Redesigning a nanobody against a conserved Lactobacillaceae protein

The target was a conserved cytosolic protein from Lactobacillaceae: MNNYSYPIFPDWSKEELMDMMALYNAVESAYEDANGVNAEKVVKLYNRFREINPAKMEQKQIDRDFQNISDYSIYKTFQAATKAKTKNIRM

The starting nanobody, numbered sequentially along its chain, was: QVQLQESGGGLVQAGGSLRLTCALSERAARRSAQGWFRQPPGKEREFVASLIVVIDEAHYTDSVKGRFTISRDNAENTLYLQMNSLKTEDTAVYYCAAFRDAETFDESGVAYWGQGTQVTVSS

In silico complex, binder last:
């Protein structure tokens, strides 16, 4: 597990862990892929992230830690997705 | 920029073994899943194996189950494919891959490809 450097909380269930990984992958795609990532998928995954981590301080800590590792912002990706005029967004 | 680099291919007799190695860049290693594809002569590239790193869960195509093992060395960002009991039909160019997510393991789900390494199994 130690080679996966993105934030992992030990009390996440397997399902929650997979949903968090899906969000991280979607944000990576938004920054890295030429075709970007589906905006509706980003919004759904972000909403799930808030359900898994309802405390705002936890949400901010995860976003900060993810950004320190990847240079990518979860929150800015979500904002772009909510404002999207197209199916996909790119960051 | 090269994100994955395979090595360890070669010529081996049927029944033999080979261990393929894939050096992962930091970016490729951070992806939730990595795996191997192969392209047999005159055929389309096909899925061989994947590993979802965080939960240490491996998936294999039916034809290699019990003979091939995917694994990863966390300290060196190195993905392996141990291939035992090789058959002539395992002859292919083998590609390392990093997936966009842990859900889609066909070619369309690949974010980064390696350059390929030739494996030839003689009778």

Every structure and binding effect described here was predicted by computation rather than measured.

The first step was Asp56Met, in the binder's CDR2, and predicted affinity improved. Neither side chain made steady contact with the target. The binder's Arg30 newly rested against the target's Ile69, so the benefit may have been indirect. Met56 was carried forward.

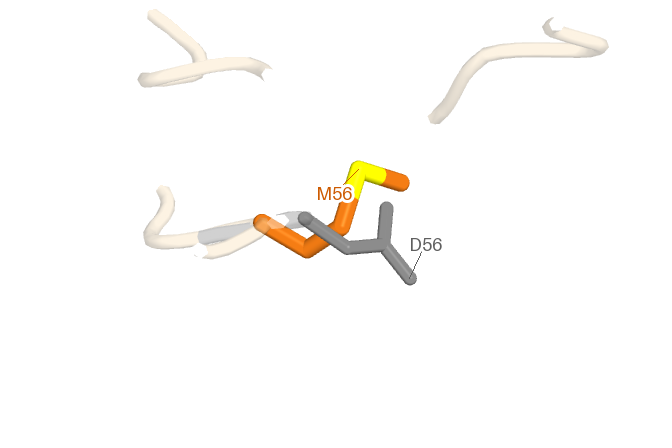
Asp56Met, with no target residue near enough to draw; close-ups show the old side chain in gray, the new one in orange and target residues in blue. These views use one predicted model apiece and draw its polar contacts as dashes; some don't hold up in repeat predictions, and the text doesn't count them.

Next came Arg30Asp in CDR1, modelled as binding far more weakly than the best design so far. Arginine had hydrogen-bonded to the target's Tyr6 and lain against both Tyr6 and Ile69. With aspartate, the complex could not be modelled reliably. A short, charged side chain was probably a poor partner for those largely nonpolar surfaces.

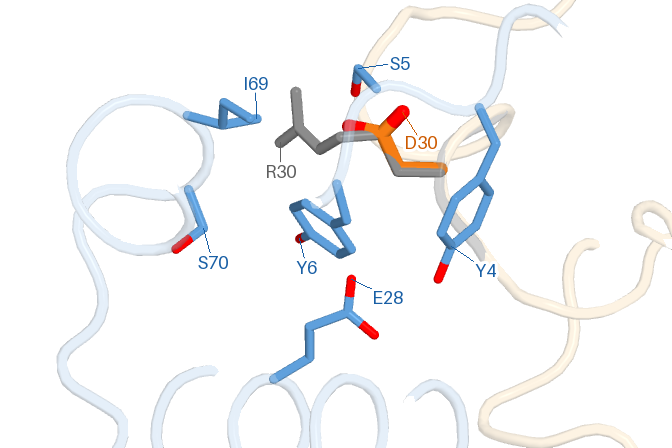
Arg30Asp, overlaid on the earlier design's pose, near the target's Tyr4, Tyr6 and Ile69.

With Glu103Asp in CDR3, binding was expected to decrease. The substitution kept the charge and shortened the side chain by one carbon. Neither residue touched the target consistently, so the contacts did not explain the loss.

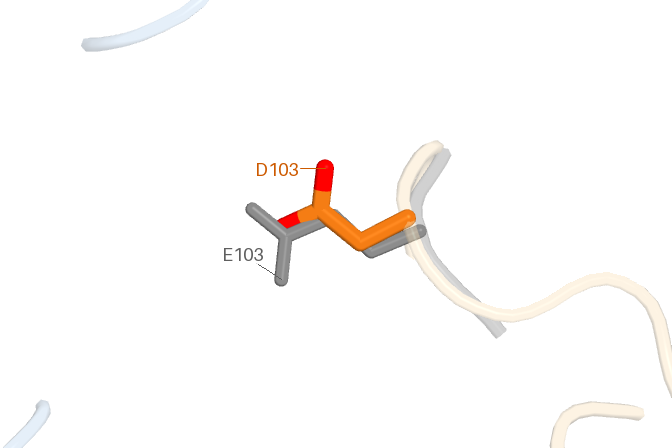
Glu103Asp, with no target residue near enough to draw.

For Arg30Lys, the predicted binding outlook was much worse. Arginine's contacts with the target's Tyr6 and Ile69 gave way to an uncertain binding arrangement, so positive charge alone was evidently not enough. Arginine's flat tip can lie along an aromatic ring, and lysine's compact charged end may have covered this patch less well.

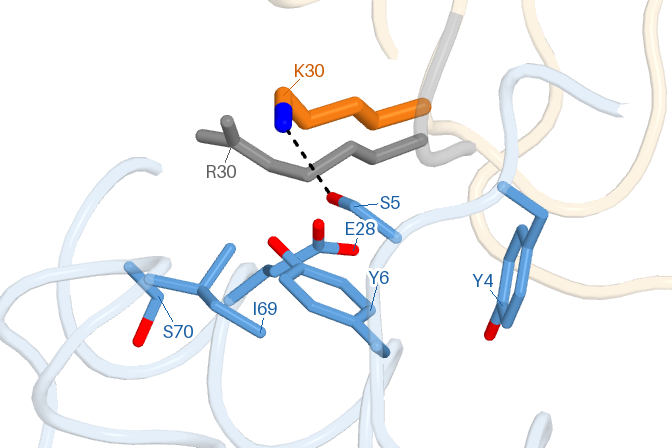
Arg30Lys near the target's Tyr4, Tyr6 and Ile69.

Ser32Pro, in CDR1, brought a large predicted loss in binding. Serine had sat against the target's Met21 and hydrogen-bonded to Asn25, whereas the proline variant had no dependable placement. Proline lacks both a hydroxyl and a backbone NH, and it restricts the loop's shape, any of which could have disturbed the fit against this helix.

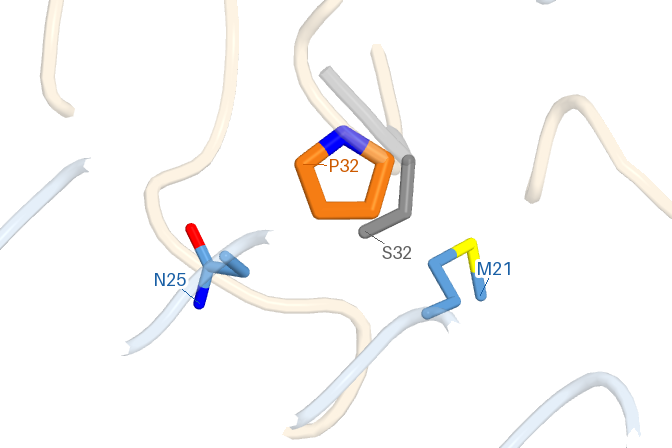
Ser32Pro beside the target's Met21 and Asn25.

After Arg100Tyr in CDR3, the binder was predicted to hold on far more loosely. Arginine had formed a salt bridge with the target's Asp33, and with tyrosine no convincing complex emerged. A neutral ring cannot replace that pairing of opposite charges, which suggested that the salt bridge helped anchor the loop.

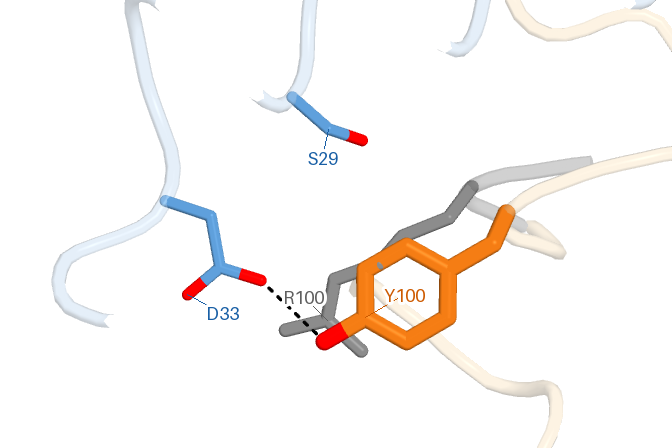
Arg100Tyr near the target's Ser29 and Asp33.

Computed affinity after Ile52Thr, in CDR2, fell sharply. Isoleucine had made a hydrophobic contact with the target's Met18, while the threonine variant could not be positioned with confidence. Threonine is similarly branched but smaller and polar, so it probably supported this greasy part of the interface poorly.

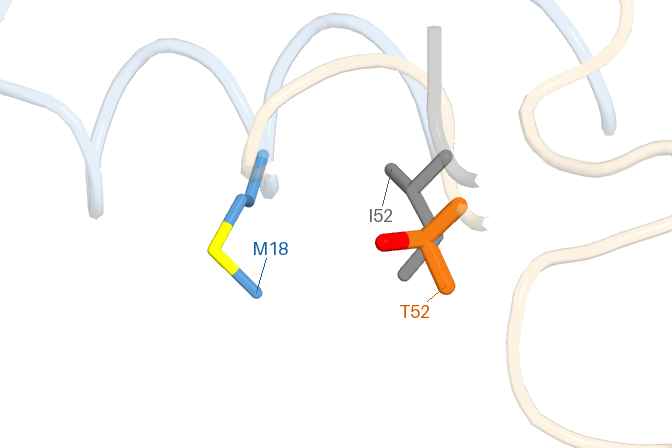
Ile52Thr beside the target's Met18.

The following step, Tyr112Arg in CDR3, gave a binder modelled as weaker than the best design so far. Tyrosine had hydrogen-bonded to the target's Glu32, which arginine only grazed. Opposite charges might seem a natural match, but the rigid ring apparently presented its hydroxyl at a spot where the flexible arginine did not settle.

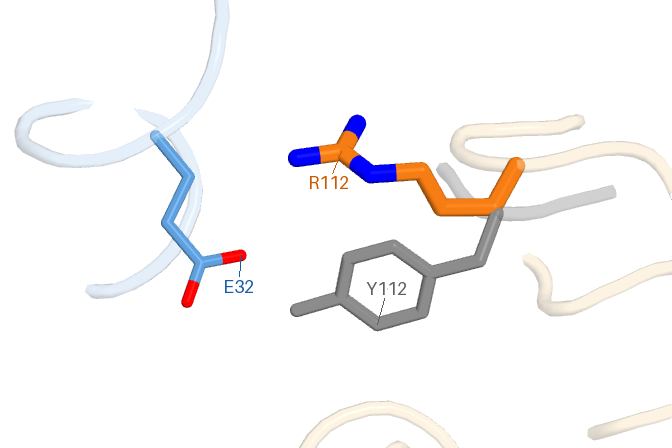
Tyr112Arg near the target's Glu32.

With Arg30Phe, binding was expected to drop steeply. In place of arginine's contacts with the target's Tyr6 and Ile69, there was no trustworthy model of the complex. An aromatic ring seems chemically suited to those neighbors, so its broad, rigid shape may have been the obstacle.

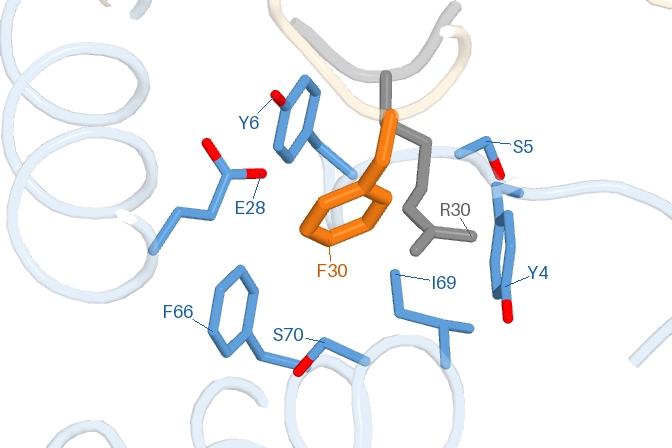
Arg30Phe near the target's Tyr4, Tyr6, Phe66 and Ile69.

The computed outlook for Ser32Leu was negative. Leucine leaned on the target's Met18 instead of Met21 and hydrogen-bonded to Asn25 through the backbone. The rest of CDR1 rearranged its contacts. Arg27, Arg30 and Arg31 picked up interactions with the target's Glu32, Asn25 and Ser29, respectively, but Arg30 lost its hydrogen bond to Tyr6 and its contact with Ile69, and Arg31 no longer lay against Glu28. The extra bulk probably pushed the loop out of a better fit.

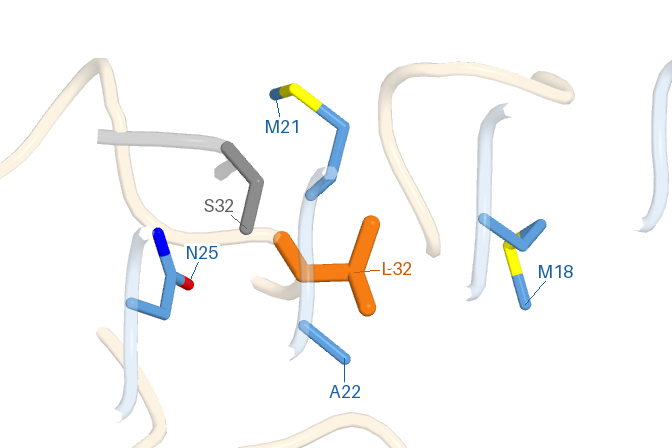
Ser32Leu near the target's Met18, Met21, Ala22 and Asn25.

Phe105Leu, in CDR3, meant a loss in predicted binding. Neither residue engaged the target steadily. Elsewhere, the binder's Arg27 gained contact with the target's Glu32, while Arg30 slipped off Ile69. The ring may have supported the binder's own structure, though the contacts left the cause open.

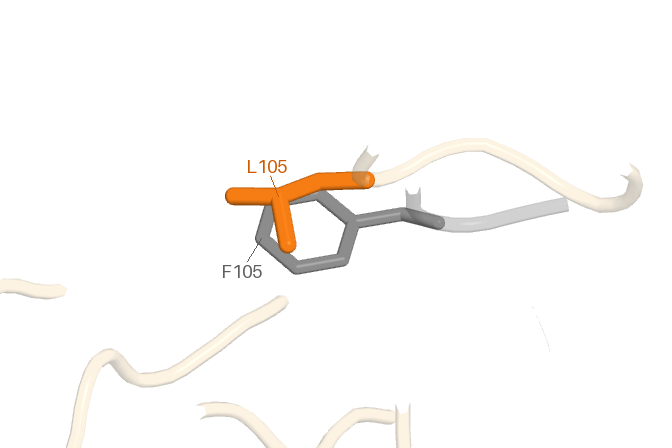
Phe105Leu, with no target residue near enough to draw.

After Asp101His in CDR3, the modelled grip loosened. Aspartate had nestled against the target's Asn25 and formed a salt bridge with Lys41. Histidine only brushed Asn25 and made no such bridge, and a new contact between the binder's Val53 and the target's Tyr4 did not compensate. Both the size and the charge of aspartate may have suited this spot.

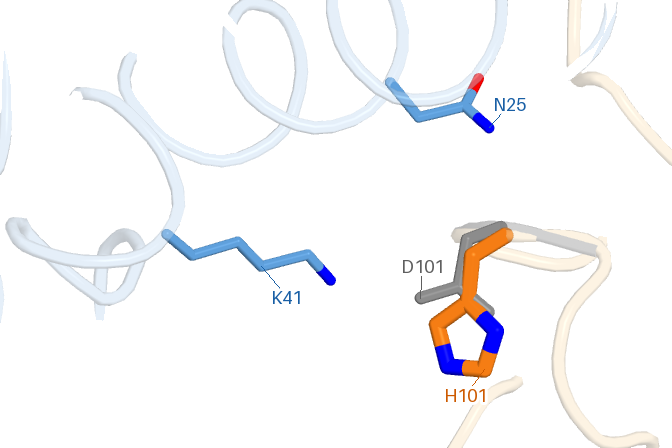
Asp101His near the target's Asn25 and Lys41.

Predicted affinity after Ala102Tyr, also in CDR3, rose. Alanine had scarcely reached the target's Met18 and Asn25. Tyrosine spread across Met18, Met21 and Ala22 and hydrogen-bonded to the backbone of Met18. Covering this nonpolar helix face while satisfying the hydroxyl probably outweighed the loss of the binder's Ile52 packing against Met18. Tyr102 joined Met56 in the best design so far.

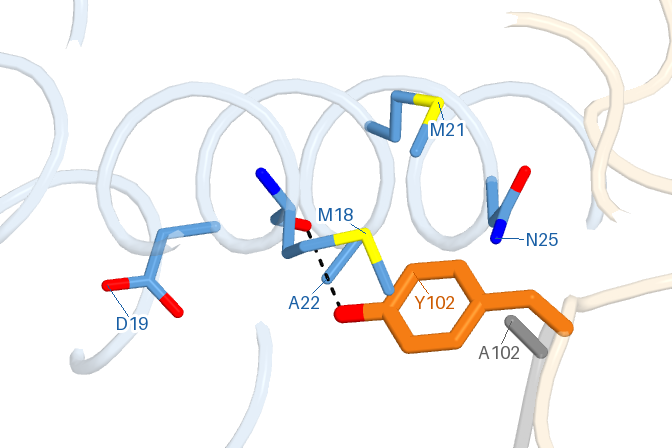
Ala102Tyr beside the target's Met18, Met21, Ala22 and Asn25.

Asp101Thr, tried on that design, was computed to bind more weakly. Aspartate still rested on the target's Asn25, which threonine hardly touched, and the binder's framework residue Asn77 lost contact with the target's Asn3. The Lys41 salt bridge was already absent before this step, so the fit against Asn25 was the likelier link between the histidine and threonine results.

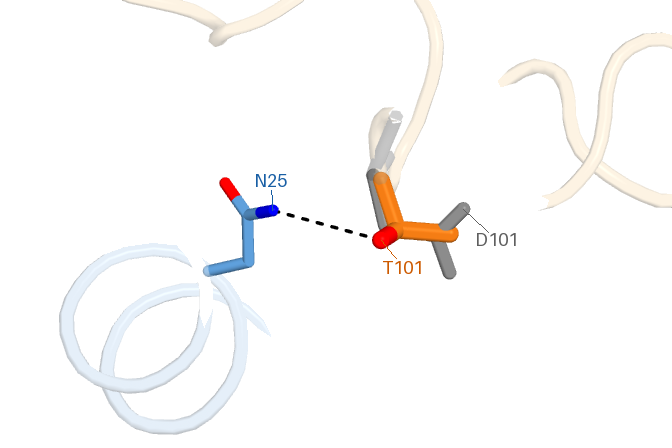
Asp101Thr beside the target's Asn25.

With Ile52Tyr, binding was expected to decline greatly. Isoleucine by then only skimmed the target's Met18 and Met21, and tyrosine made fuller contact with Met18. However, the binder's Tyr102 came off Met21, and Asp101 left Asn25 while regaining its salt bridge with Lys41. The large ring probably crowded CDR3, so a new local contact came at its neighbors' expense.

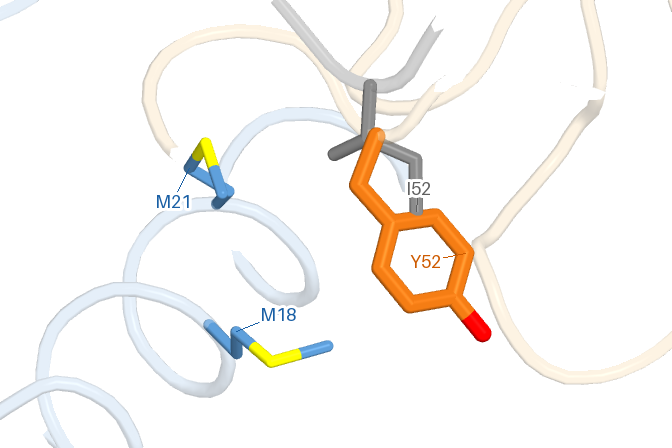
Ile52Tyr near the target's Met18 and Met21.

The predicted outlook for Tyr102Gly was strongly negative. Glycine had no side chain to cover the target's Met18, Met21 and Ala22 or to bond with the Met18 backbone, and the binder's placement became uncertain. Added loop flexibility may have compounded the loss of the ring.

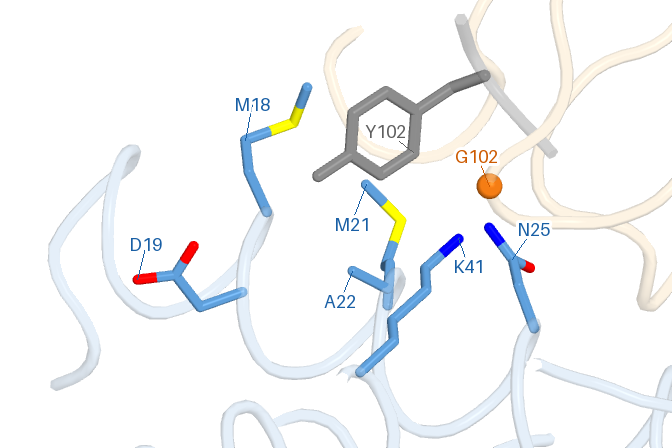
Tyr102Gly, overlaid on the earlier design's pose, near the target's Met18, Met21 and Ala22.

Arg30Leu produced a gain in predicted binding and was kept. Leucine gave up arginine's hydrogen bond to the target's Tyr6, but stayed against Tyr6 and Ile69 and also reached Tyr4. The binder's Arg27 gained a hydrogen bond to the backbone of the target's Ser70 and a contact with Tyr72, while Asn77 lost touch with Asn3. A compact, branched hydrocarbon apparently fitted this nonpolar patch where aspartate, lysine and phenylalanine had not, although those were tried before Tyr102 was present.

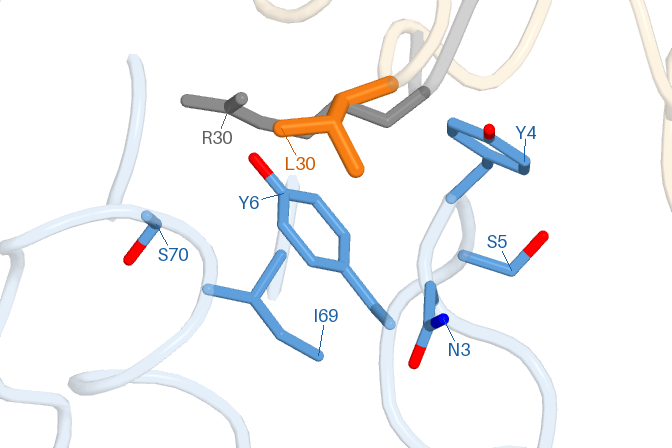
Arg30Leu near the target's Tyr4, Tyr6 and Ile69.

The best design overall combined Asp56Met, Ala102Tyr and Arg30Leu. It was predicted to bind far better than the starting nanobody, with a confidently modelled interface.

Its sequence was: QVQLQESGGGLVQAGGSLRLTCALSERAALRSAQGWFRQPPGKEREFVASLIVVIMEAHYTDSVKGRFTISRDNAENTLYLQMNSLKTEDTAVYYCAAFRDYETFDESGVAYWGQGTQVTVSS

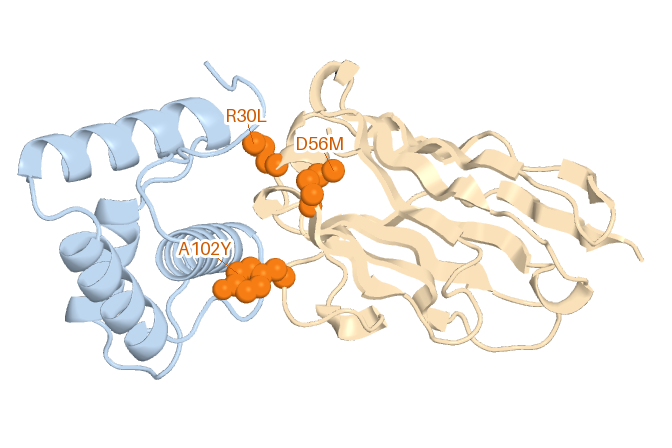
The final complex, with the target in pale blue, the binder in pale orange and the side chains that differ from the start as orange spheres.

For this target, the predictions favored well-fitted cover for two nonpolar patches. The target's Tyr4, Tyr6 and Ile69 were best served by a medium-sized aliphatic side chain, the binder's Leu30. The helix face bearing Met18, Met21 and Ala22 suited a large ring with a hydrogen-bonding tip, the binder's Tyr102. Next to it, isoleucine at position 52 did much better than a smaller polar residue or a bulky aromatic one. The binder's Val54 and Ile55 also lay on this helix, though they were never varied.

Around those patches, the predictions favored specific polar partners: the binder's small Ser32 and Asp101 against the target's Asn25, Arg100 paired with Asp33, and Tyr112 bonded to Glu32. The final model also had untested salt bridges from the binder's Arg31 to the target's Glu28 and Glu32, and from Glu57 to Lys14. Away from direct contact, Met56, Glu103 and Phe105 were preferred to the alternatives tried, for reasons that remained unclear.

The modelled results argued against aspartate, lysine or phenylalanine at binder position 30, proline or extra bulk at 32, and removing the charge at 100 or the ring at 102. They also cautioned against assuming that a similar side chain, or one of complementary charge, would preserve the fit.